# Sequence edits in a nanobody designed against a Leuconostoc DUF6290 family protein

Target, a DUF6290 family protein from Leuconostoc (possibly one domain of it): MTKTLHVRLSDDDYEQIKIYAEFDHMSLSDYVRKTALHQNLDTNLYERIIYHTTTIASFDIFTVKEALAGEWETFSRAQKVTIGKRFAKQITDNNKRGLDKIVFVTTPKNKPQRYQFIG

Starting nanobody, with residues numbered sequentially along each chain: QVQLQESGGGLVQAGGSLRLSCAASGRTFNIELMAWFRQTPGKEREFVAAINWIQDVTLYADSVKGRLTISRGNAKNTVSLQMNVLKPDDTAVYYCAALDDDDDDATNYWGQGTQVTVSS

All structures and all effects on binding described here come from computation, and none has been measured.

## Variant 1

Changing E to S at position 32 (CDR1) and N to M at position 108 (CDR3) is predicted to be deleterious, so the starting design remains the incumbent. In that design, binder E32 lies against target V105 and T106 and hydrogen-bonds to T106, including its backbone. Binder N108 rests on target F59 and hydrogen-bonds to that residue's backbone and to target Q116. The variant cannot be placed reliably on the target. Serine has less reach than glutamate and methionine lacks an amide, so either edit could cost hydrogen bonds.

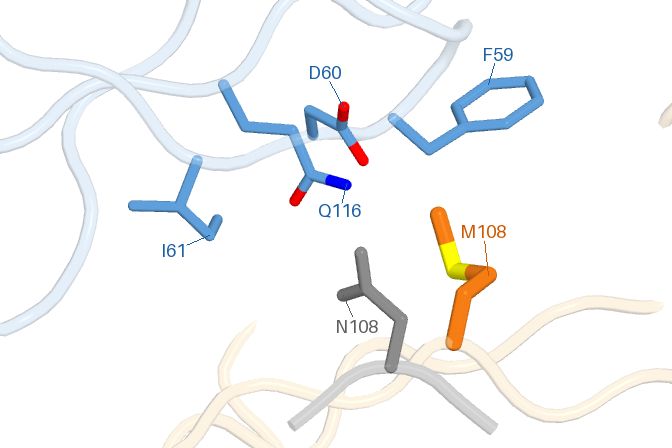
N to M at position 108 near target F59, D60, I61 and Q116, with the old side chain in gray, the new one in orange and target residues in blue. Here and below, any dashes link polar atoms that lie close in one sampled model; some don't hold up in repeat predictions, and the text doesn't count them.

## Variant 2

Together, Q to L at position 55 (CDR2) and D to G at position 103 (CDR3) are predicted to be neutral and are not retained. Binder Q55 only grazes target F104, whereas leucine settles against target F104, V105 and T106. Binder position 103 stays peripheral, brushing target P108 and now R114. Binder I54 and L99 also gain contacts with target T106 and I61, respectively, yet the extra packing brings no net benefit.

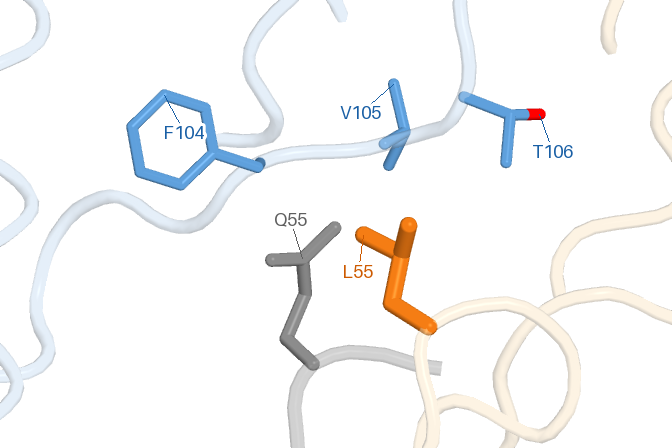
Q to L at position 55, shown with target F104, V105 and T106.

## Variant 3

With L to F at position 59 (CDR2) and D to G at position 103, the design ranks higher and becomes the incumbent. Binder L59 contacts target D100 and I118, while phenylalanine contacts V103 and I118. Exchanging a charged neighbor for a hydrophobic one plausibly suits this nonpolar position. The new glycine only skims target P108 and R114, so the phenylalanine is the likelier contributor, although neither edit is tested alone.

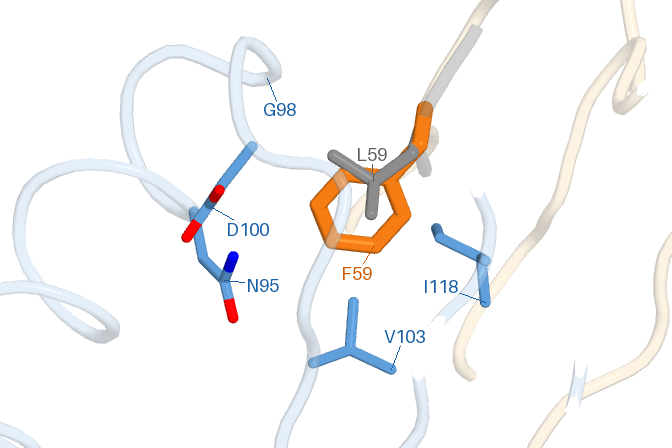
L to F at position 59, shown with target N95, G98, D100, V103 and I118.

## Variant 4

The combination of E to S at position 32 and A to P at position 97 (CDR3) ranks lower and is discarded. In the incumbent, binder E32 hydrogen-bonds to target T106 and binder A97 sits against target F59. The variant's binding mode is too uncertain to interpret. Serine at position 32 also appears in variant 1, which casts suspicion on it, but proline could independently distort the strand leading into CDR3.

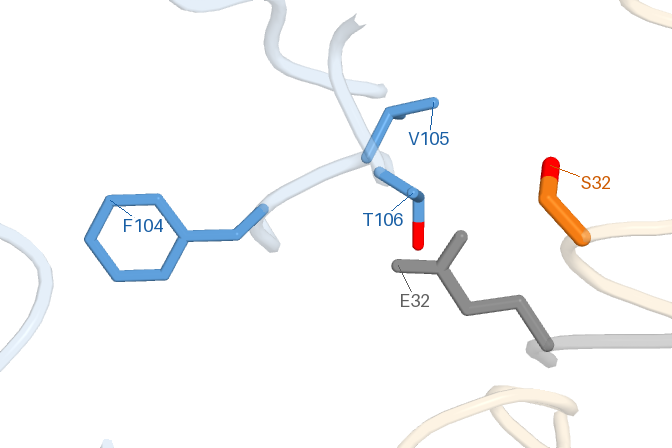
E to S at position 32, shown with target F104, V105 and T106.

## Variant 5

Replacing D with P at position 101 (CDR3) and N with H at position 108 is predicted to be strongly deleterious, and the incumbent stands. The edits remove the carboxylate that pairs with target R114 and the amide that bonds to target F59 and Q116. No dependable model of the complex emerges. Histidine may be unable to reproduce asparagine's hydrogen-bond geometry, and proline may constrain the loop, but their effects cannot be separated.

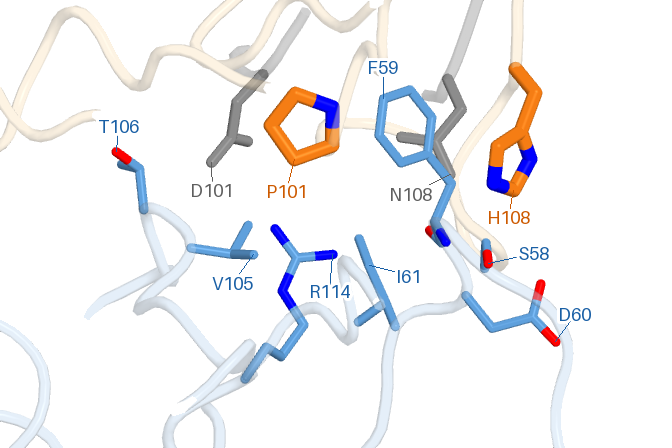
N to H at position 108 and D to P at position 101, shown with target S58, F59, D60, I61, V105, T106 and R114.

## Variant 6

D to P at position 101, paired with A to R at position 106 (CDR3), ranks lower and is not adopted. In the incumbent, binder D101 forms a salt bridge with target R114, and binder A106 lies at the fringe of target I61, V105 and R114. The variant's placement is again unresolved. A long, positive arginine could crowd this space or repel target R114, and the proline remains a possible cause.

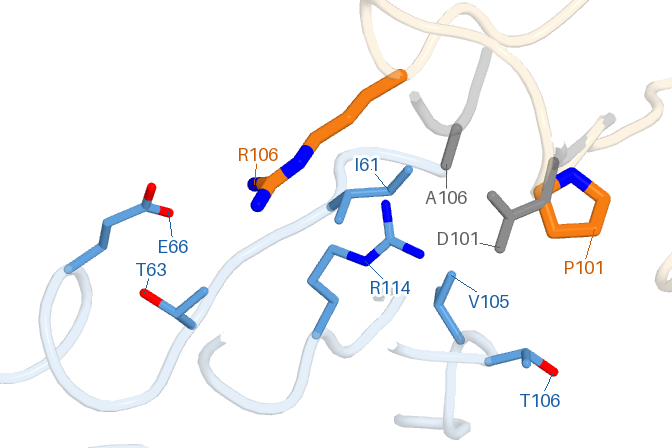
A to R at position 106 and D to P at position 101, overlaid on the earlier design's pose with target I61, T63, E66, V105, T106 and R114.

## Variant 7

The single edit D to Y at position 101 is predicted to be neutral, leaving the incumbent in place. The salt bridge to target R114 disappears, the tyrosine lies against target T106 and P108, and binder D104 gains a backbone hydrogen bond with R114. The salt bridge therefore appears replaceable. This suggests that the losses in variants 5 and 6 owe more to proline or its partner edits than to the missing charge.

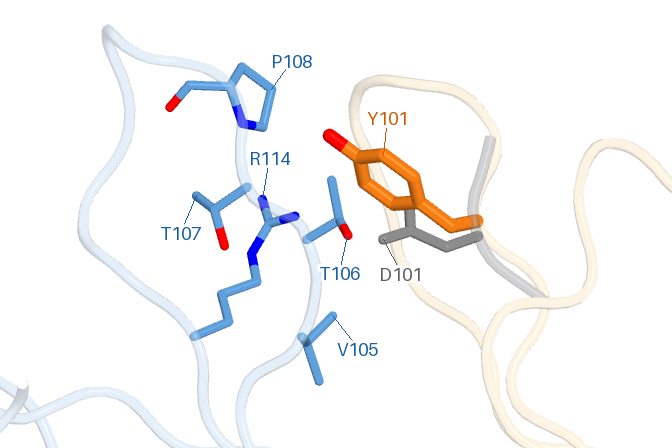
D to Y at position 101, shown with target V105, T106, T107, P108 and R114.

## Variant 8

Introducing W to Y at position 53 (CDR2) and Q to L at position 55 is predicted to be strongly beneficial, and both edits enter the incumbent. Neither residue at position 53 holds a persistent target contact. Binder Q55 has none in the preceding incumbent either, but leucine reaches N95 on a target helix. Binder L33 gains target V103 and binder F59 gains target L99, while binder E32 loses target V105.

The same leucine faces target F104 to T106 in variant 2, without net gain. Its value may thus depend on binder Y53 or F59, or the tyrosine may itself help by reshaping the loop.

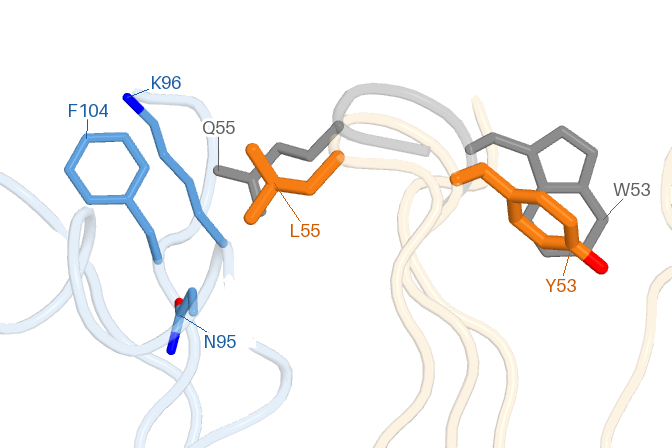
Q to L at position 55 and W to Y at position 53, shown with target N95, K96 and F104.

## Variant 9

A design carrying L to I at position 33 (CDR1) and F to V at position 59 ranks far lower and is rejected. Binder I33 keeps the contact with target F59 but loses V103. Binder F59 spans target N95, G98, L99, V103 and I118, whereas valine keeps only the last two and adds D100. The nanobody shifts: its L55 moves from target N95 to F104 and T106, and its F37 and L99 lose target S58 and Q116, respectively. Valine is probably too small to replace the ring, though the isoleucine may share responsibility.

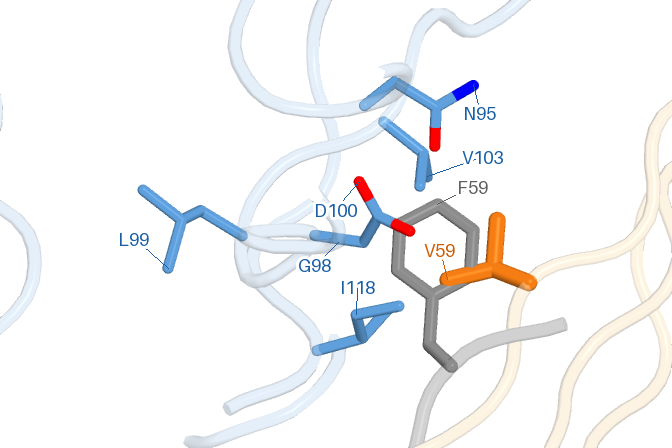
F to V at position 59, shown with target N95, G98, L99, D100, V103 and I118.

## Variant 10

On its own, N to H at position 52 (CDR2) is predicted to be deleterious, and the incumbent keeps asparagine. Binder N52 makes only glancing contact with target V103 and F104. Histidine presses against V103 and hydrogen-bonds to the F104 backbone, while binder L99 gains target I61. These added contacts do not explain the lower rank.

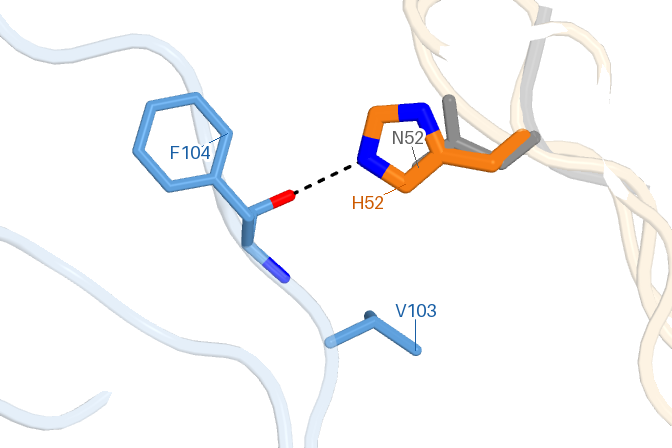
N to H at position 52, shown with target V103 and F104.

## Variant 11

G to Y at position 103 with D to H at position 105 (CDR3) ranks about level with the incumbent, which is retained. Despite its size, the tyrosine merely brushes target P108 and R114. Binder D105 forms a salt bridge with target K111 in the incumbent, and histidine gives this up for a marginal contact with R114. This stretch of CDR3 seems tolerant, perhaps because exposed ion pairs gain little over interactions with water.

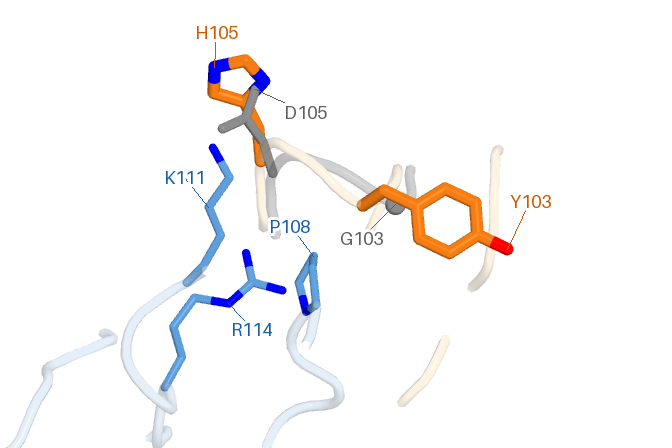
D to H at position 105 and G to Y at position 103, shown with target P108, K111 and R114.

## Variant 12

Two CDR3 edits, L to V at position 99 and D to T at position 104, are together predicted to be strongly deleterious and are dropped. Binder L99 reaches target V105 and Q116, but the shorter valine contacts target F59 instead. Binder D104 has a backbone hydrogen bond with target K111, whereas threonine only grazes P108, K111 and R114. Binder F59 also loses target L99, and binder F47 gains target G119. Reduced hydrophobic reach is a plausible cause, as is the lost hydrogen bond.

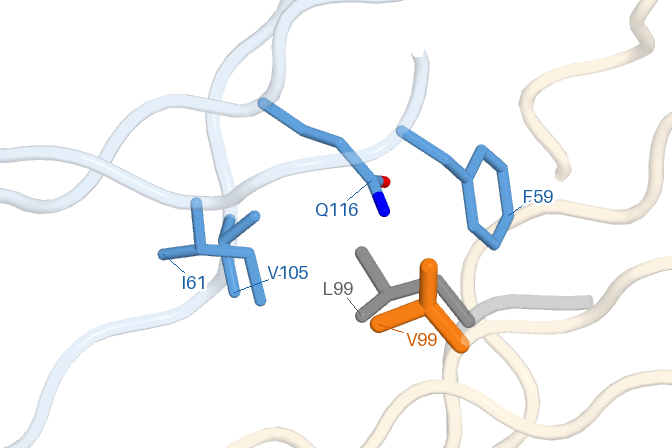
L to V at position 99, shown with target F59, I61, V105 and Q116.

## Variant 13

Substituting L with I at position 55 and G with P at position 103 ranks far lower, so neither edit is carried forward. In the incumbent, binder L55 rests on target N95 and binder G103 lies at the edge of target P108. The variant yields no trustworthy docking arrangement. Isoleucine branches closer to the backbone than leucine, and proline forbids many conformations open to glycine, so either loop could be disturbed.

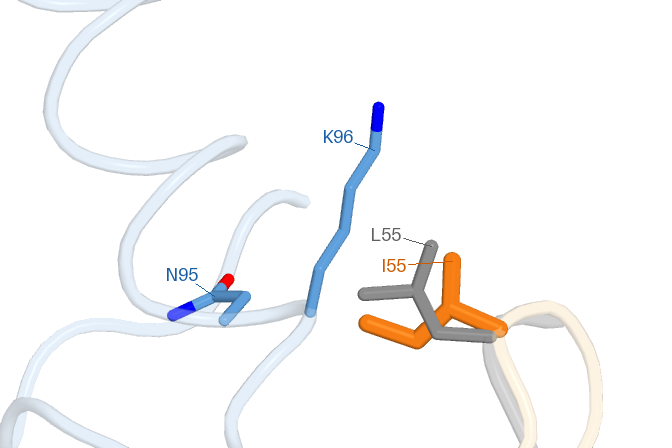
L to I at position 55, overlaid on the earlier design's pose with target N95 and K96.

## Variant 14

Changing only D to V at position 101 is predicted to be beneficial and gives a new incumbent. Valine forfeits the salt bridge to target R114 and makes light contact with target V105, T106 and R114. Binder G103 gains a backbone hydrogen bond with R114, while binder D104 loses its bond with target K111. Since tyrosine here is neutral, removing the charge seems insufficient by itself. A compact, branched side chain may better position the loop beside R114.

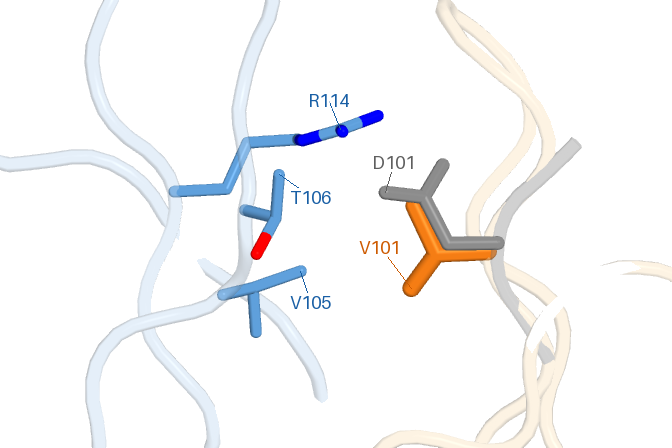
D to V at position 101, shown with target V105, T106 and R114.

## Variant 15

N to H at position 52, now in the background containing binder V101, is predicted to be neutral and is not kept. Histidine again replaces asparagine's faint contacts with a hydrogen bond to the backbone of target F104, this time without firm packing against V103. The contacts do not clearly explain the milder outcome than in variant 10, but in neither background does the added bond raise the rank.

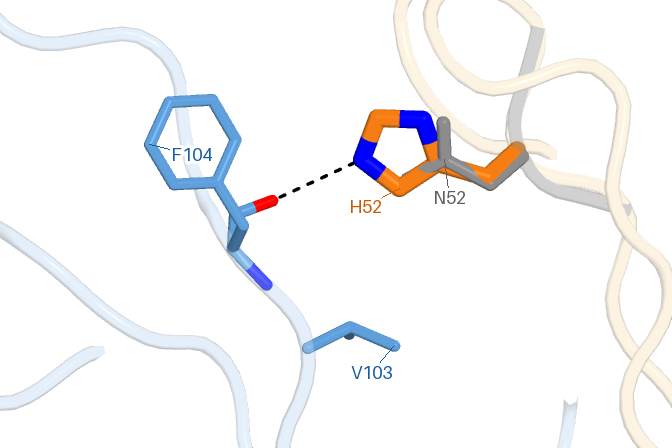
N to H at position 52, shown with target V103 and F104.

## Variant 16

The edit N to Y at position 52 ranks lower, and the incumbent is unchanged. Where asparagine only skirts target V103 and F104, tyrosine lies against V103 and bonds to the F104 backbone. Binder L33 and F47 gain target I118 and K101, respectively, but binder F37 loses target S58. Taken with the histidine variants, this suggests that a ring here carries a fitting cost that cancels or outweighs its new contacts.

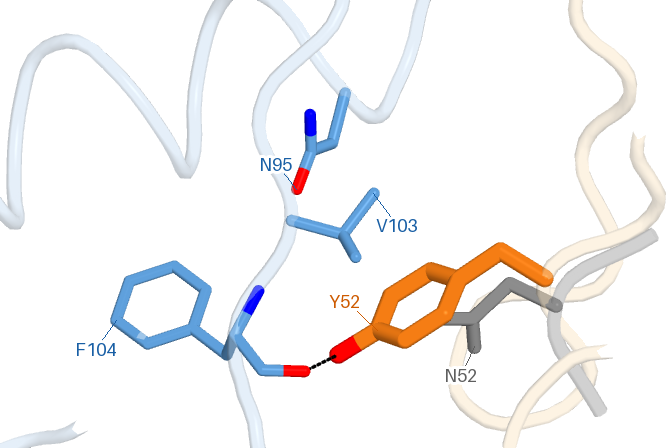
N to Y at position 52, shown with target N95, V103 and F104.

## Final design and what the predictions favor

Variant 14 is the best design overall, carrying binder Y53, L55, F59, V101 and G103. It ranks far higher than the starting design, and its interface is predicted with moderate confidence.

Final nanobody: QVQLQESGGGLVQAGGSLRLSCAASGRTFNIELMAWFRQTPGKEREFVAAINYILDVTFYADSVKGRLTISRGNAKNTVSLQMNVLKPDDTAVYYCAALDVDGDDATNYWGQGTQVTVSS

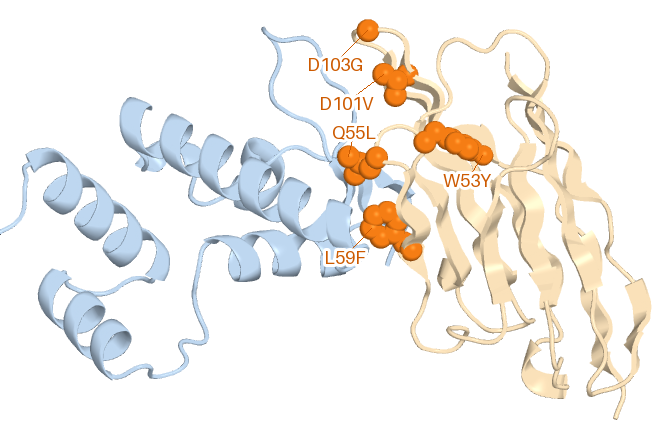
The final complex, with the target in pale blue, the binder in pale orange and side chains that differ from the start as orange spheres.

The predictions favor a largely hydrophobic interface. Target F59 is surrounded by binder L33, A35, F37, A97, N108 and W110. A large aromatic at binder position 59 covers target N95, G98, V103 and I118, with binder F47 alongside on I118 and G119. Binder L55, adopted together with Y53, and binder V57 meet target N95 and K96, respectively. Leucine at binder position 99 reaches target V105 and Q116.

The polar side chains that appear worth preserving are binder E32, bonded to target T106, and binder N108, bonded to target Q116 and the F59 backbone. Near target R114, the predictions favor valine at binder position 101 with backbone hydrogen bonds from positions 103 and 104, and the salt bridges of binder D101 and D105 appear dispensable.

Rings at binder position 52 bring no predicted benefit despite added contacts. Prolines in CDR3 and β-branched replacements at binder positions 33, 55, 59, 99 and 104 also appear best avoided, although that evidence, like the evidence for keeping E32 and N108, comes entirely from paired edits.